The target is the tail assembly chaperone of Prokaryotic dsDNA virus sp.

Target sequence: MKKAKLKVRPDKASGQTFKAFEVEVRELNLQERAELNDKIMDKEVKQNFSFWLSIIKDCTDYSDEELNEYSLEELVQMSSVIIENANKKKLKK

Starting minibinder: MNLSKKERRKVIKADIKLYERQLKLFKEIEEQLYEGKALSKKVLKELAKDFPEFKEVAKNPGGPNYKKARDLVLEHKTKVVVLLSWAQDMLD

All structures and binding effects described here are predicted by computer, and none is measured in a laboratory.

## R70D

The binder's R70, in helix 4, forms a salt bridge with target D11 and a hydrogen bond with target S14. What does reversing its charge with R70D do?

The swap is predicted to diminish binding greatly, so the starting design remains the running best. No reliable bound arrangement emerges, plausibly because the new aspartate repels D11.

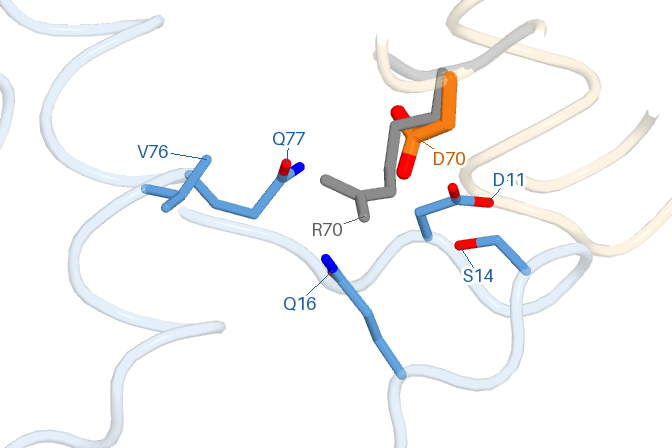
R70D overlaid on the earlier pose near target D11 and S14, with the old side chain gray, the new one orange and target residues blue. Dashes in these pictures mark polar contacts in a single prediction; the text counts only contacts that most of the models share.

## E31S and Q32L

In binder helix 1, E31 makes a salt bridge with target R9, while Q32 only grazes target A13. How do E31S and Q32L fare together?

Predicted binding falls steeply, and both swaps are dropped. Neither new residue holds a contact. The lost salt bridge is the likelier cause, though the swaps are not tested separately.

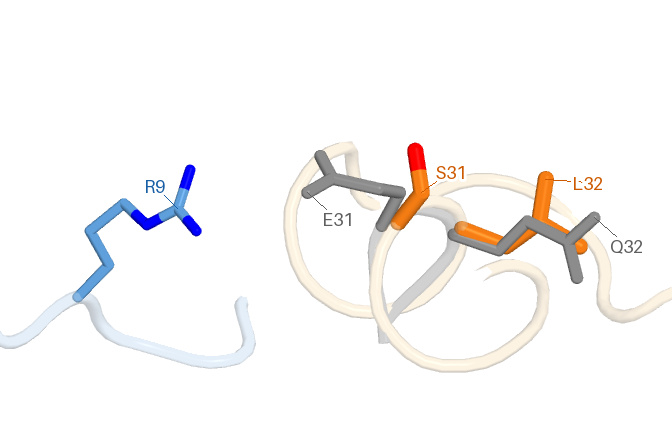
E31S and Q32L, with target R9.

## E30V

Binder E30, also in helix 1, lies near the like charge of target E84. What happens when E30V neutralizes it?

This mutant is predicted to diminish binding and is set aside. Valine finds no steady partner, and binder Y34 and K77 lose contact with target P10 and S80, respectively. Those losses may outweigh any relief from repulsion.

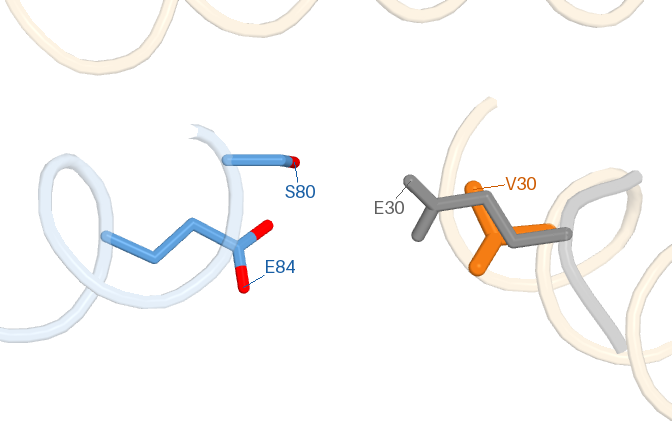
E30V, with target S80 and E84.

## L74E

L74, in binder helix 4, rests against target W52, V76 and S80. What follows when L74E puts an acid there?

A large loss of binding is predicted, so leucine stays. The mutant cannot be placed with confidence, probably because burying a charge against a largely nonpolar patch is costly.

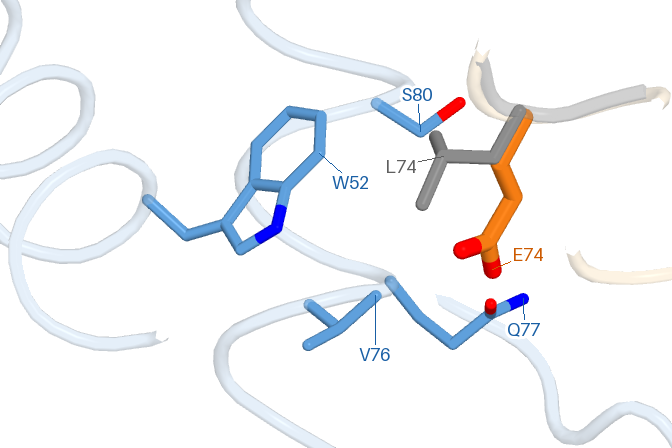
L74E overlaid on the earlier pose, with target W52, V76 and S80.

## Y34M

The ring of Y34, in binder helix 1, lies against target R9 and P10. How does a flexible side chain compare in Y34M?

It is predicted to diminish binding sharply and is not kept. There is no dependable complex to inspect, but a flat ring may suit arginine and proline better than methionine does.

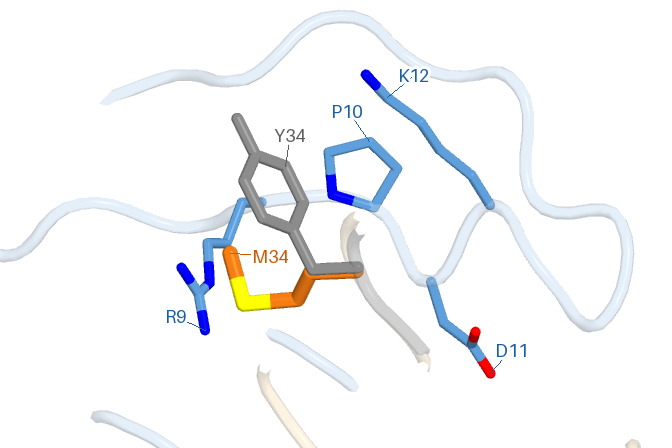
Y34M overlaid on the earlier pose, with target R9 and P10.

## K77S

From binder helix 4, K77 hydrogen-bonds to target S80 and pairs with the charge of target E84. What does K77S change?

Modelled binding is greatly diminished, and lysine remains. The mutant has no clear docking position. Serine is uncharged and presumably too short to reach both partners.

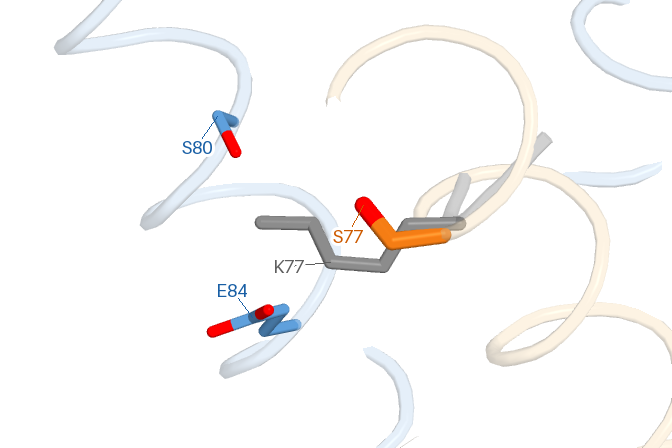
K77S overlaid on the earlier pose, with target S80 and E84.

## R70M and D89V

Binder R70 engages target D11 and S14, whereas binder D89, farther along helix 4, has no steady contact. What if R70M and D89V make both nonpolar?

The pair is predicted to diminish binding greatly and is discarded. No trustworthy pose results. Losing a polar partner for D11 may matter, but D89V could share the blame.

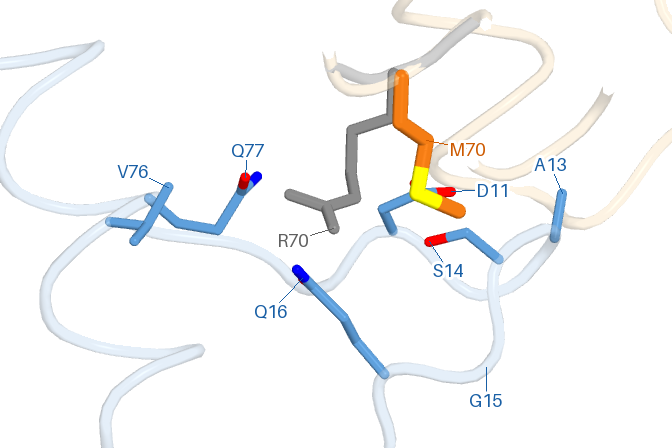
R70M overlaid on the earlier pose, with target D11 and S14.

## K27Y

K27, in binder helix 1, has no lasting contact with the target. What comes of K27Y?

The swap is predicted to boost binding, and this mutant becomes the running best. Y27 lies against target E84 and hydrogen-bonds to it. A rigid ring tipped with a hydroxyl probably holds that glutamate more steadily than a mobile lysine can.

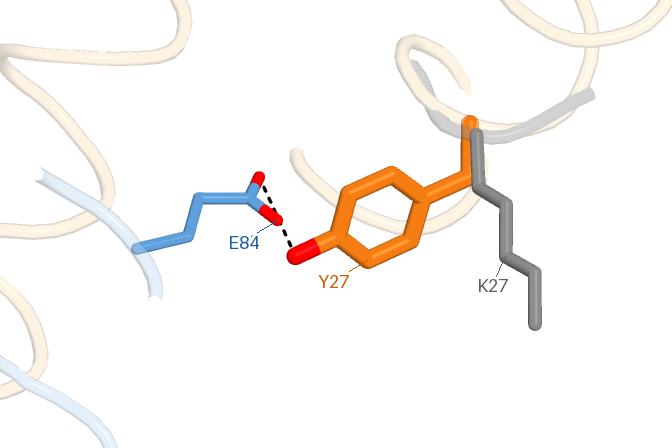
K27Y, with target E84.

## E31A and E75W

Binder E31 pairs with target R9, and E75, in binder helix 4, brushes target Q47. What is the net effect of E31A and E75W?

Predicted binding drops far below that of the running best, so neither is kept. W75 settles against Q47, but the salt bridge disappears and the binder shifts, taking its L74 off target V76 and S80. Either swap could be responsible.

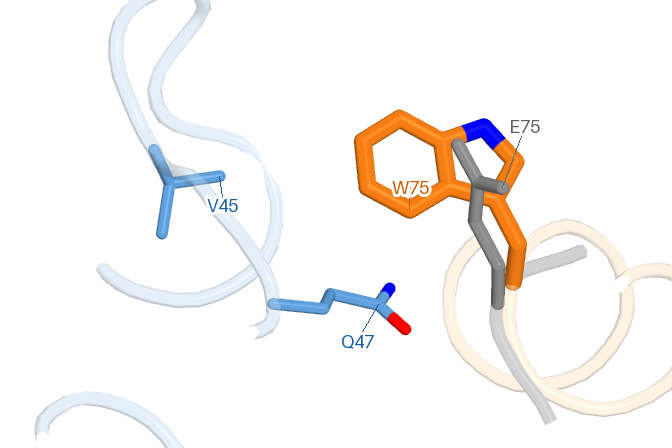
E75W, with target V45 and Q47.

## W86N

W86, in binder helix 4, covers target N37 and M41. How does the smaller, polar residue of W86N do?

It is predicted to diminish binding, and tryptophan is retained. N86 only skims N37 and leaves M41, suggesting that the broad ring supplies useful nonpolar packing.

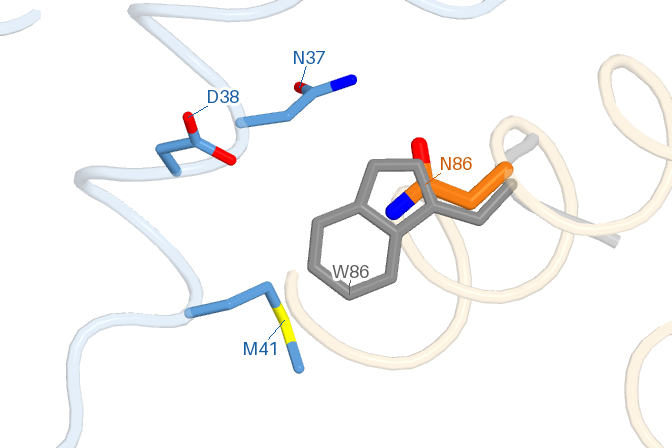
W86N, with target N37 and M41.

## Y27N and S85N

Binder Y27 touches and hydrogen-bonds to target E84, and S85, in binder helix 4, does the same with target N87. What do Y27N and S85N bring?

Together they are predicted to diminish binding severely, leaving the running best unchanged. N85 still meets N87, now bonding to its backbone, but N27 holds nothing. The missing ring is a likely cause, though this mutant does not isolate it.

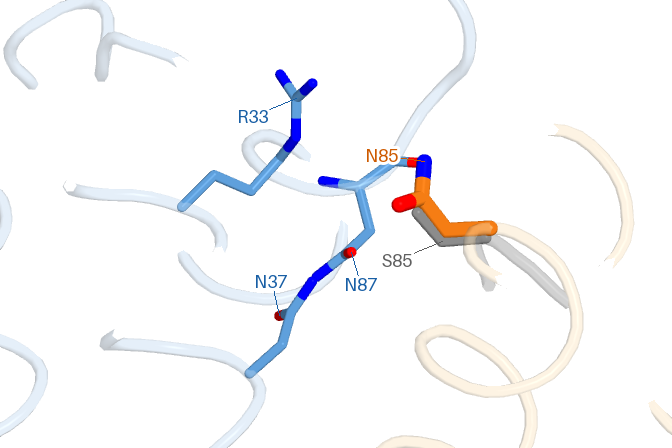
S85N, with target R33, N37 and N87.

## V82Q

V82, in binder helix 4, nestles among target N37, I40 and M41. How does the site respond to V82Q?

Computed binding is much diminished, so valine stays. No convincing complex is found. Glutamine is probably too long and polar for this partly hydrophobic spot.

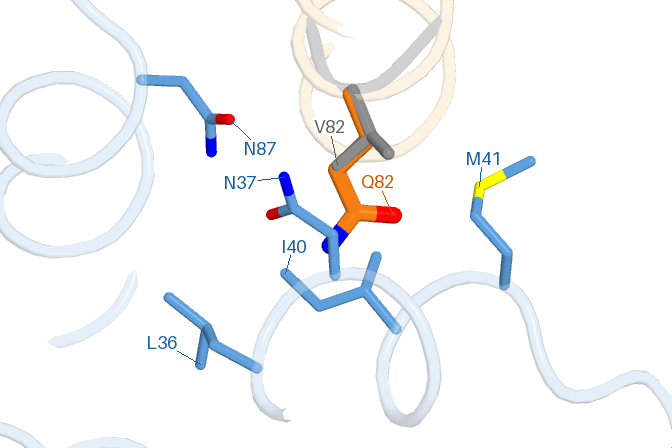
V82Q overlaid on the earlier pose, with target N37, I40 and M41.

## D92E

D92, in the loop that ends the binder, forms a salt bridge with target K89. Does the extra length of D92E matter?

Predicted binding is essentially unchanged, and the swap is not adopted. The bridge goes, while binder Q88 gains contact with K89. An ion pair at a mobile chain end may contribute little.

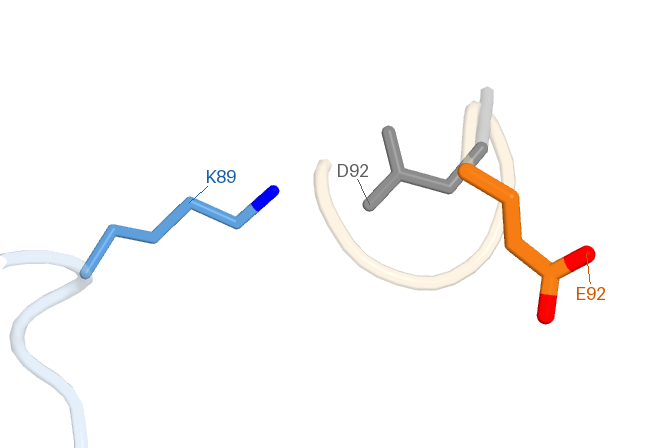
D92E, with target K89.

## V81I

V81, in binder helix 4, sits against target E84 and N87. What does one more carbon do in V81I?

This mutant is predicted to boost binding and takes over as the running best. I81 keeps both partners and also reaches target L91. That added hydrophobic contact seems to outweigh the loss of contacts with target S14 and V76 elsewhere.

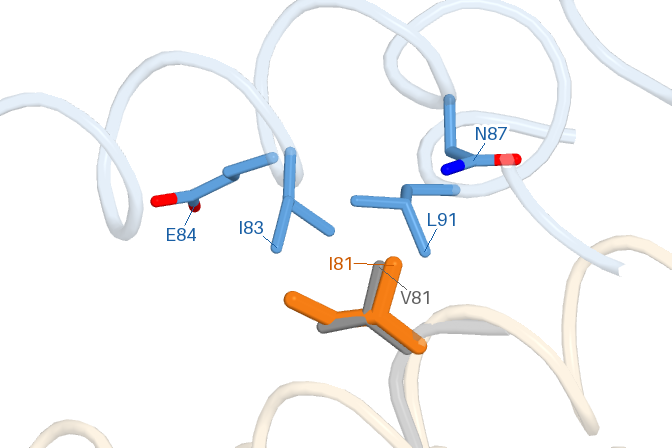
V81I, with target E84, N87 and L91.

## Q88E

In the running best, Q88 of helix 4 lies along target K90 and K93. What happens when Q88E offers these lysines a negative charge?

The swap is predicted to diminish binding and is left behind. E88 touches only K90, which loses its contacts with binder S85 and D92. The new charge may disturb an existing network without adding a salt bridge of its own.

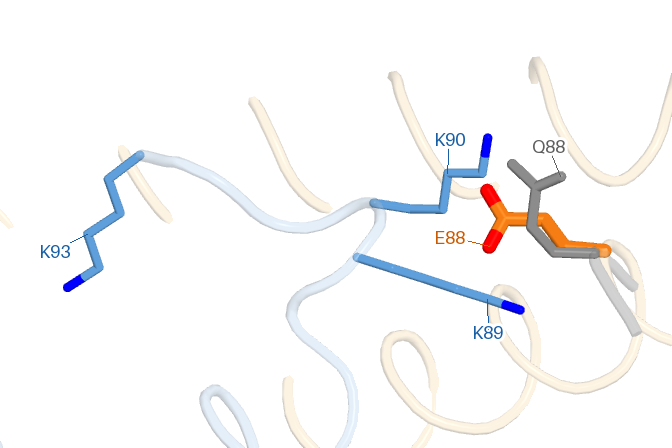
Q88E, with target K89, K90 and K93.

## Y27S

Binder Y27 meets target E84 through both packing and a hydrogen bond. What results when Y27S keeps a hydroxyl but removes the ring?

A steep fall in binding is predicted, so tyrosine stays. S27 has no stable contact, and binder I81 and L84 both come off target L91. The ring apparently provides reach and surface that serine lacks.

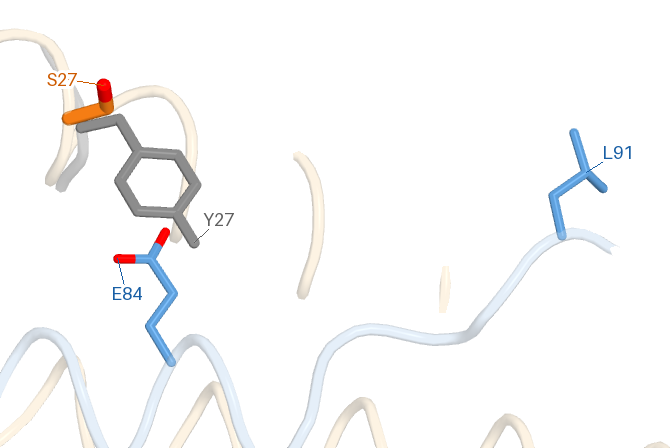
Y27S, with target E84 and L91.

## L74W and L84G

In binder helix 4, L74 now touches target W52 and S80, and L84 touches target L91. How do L74W and L84G play out?

They are predicted to diminish binding greatly, and neither is carried forward. W74 hydrogen-bonds to S80 but leaves W52, while G84 scarcely reaches L91. Tryptophan may be too bulky and glycine may loosen the helix, but their effects cannot be separated.

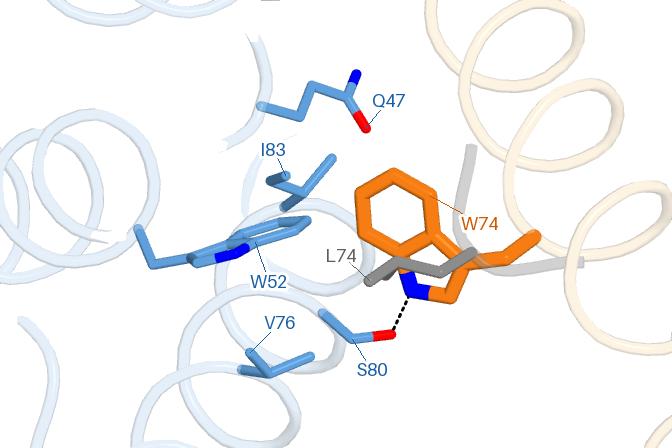
L74W, with target W52, V76 and S80.

## Y34F and R70S

Binder Y34 rests on target R9 and P10, and binder R70 still forms its salt bridge with target D11. Where do Y34F and R70S lead?

The pair is predicted to boost binding, and both swaps join the running best. F34 keeps the ring's contacts, S70 hydrogen-bonds to D11, and binder L74 regains target V76. Neither swap can be credited alone. Still, position 34 seems to need its ring more than its hydroxyl, and position 70 may need a hydrogen-bond donor, which arginine and serine offer but aspartate and methionine do not.

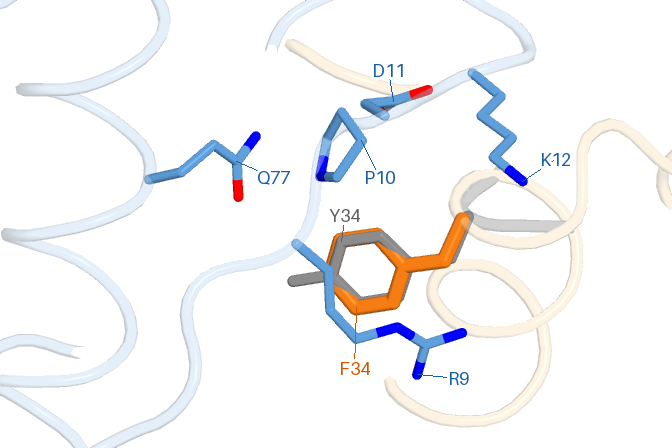
Y34F, with target R9, P10 and D11.

## What the target wants

The overall best carries K27Y, Y34F, R70S and V81I, which together are predicted to boost binding greatly over the start, with a confidently modelled interface.

Final sequence: MNLSKKERRKVIKADIKLYERQLKLFYEIEEQLFEGKALSKKVLKELAKDFPEFKEVAKNPGGPNYKKASDLVLEHKTKVIVLLSWAQDMLD

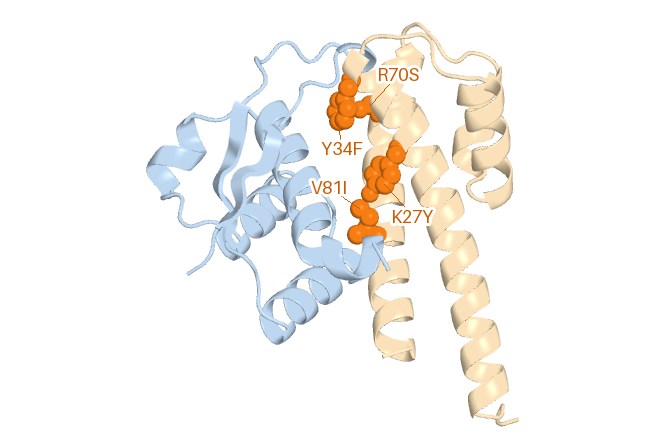
The final complex, with the target pale blue, the binder pale orange and the side chains changed from the start as orange spheres.

The predictions favor a nonpolar strip along binder helix 4: leucine at 74 against target W52 and V76, isoleucine at 81 reaching target L91, compact valine at 82 by target I40 and M41, and tryptophan at 86 over M41. Beside this strip, they favor a hydrogen-bond donor at 70 for target D11, lysine at 77 near target S80 and E84, and neutral glutamine at 88 along target K90 and K93.

On binder helix 1, they favor tyrosine at 27 for target E84 and an aromatic ring at 34 for target R9 and P10. Glutamate at 31 also appears worth keeping for R9, though it is changed only alongside other swaps.

The predictions argue against acids at binder positions 70, 74 and 88, a longer polar residue at 82, and small replacements at 27, 77 or 86. They also caution against judging by charge alone, since both removing an apparent repulsion at 30 and adding an apparent attraction at 88 diminish computed binding.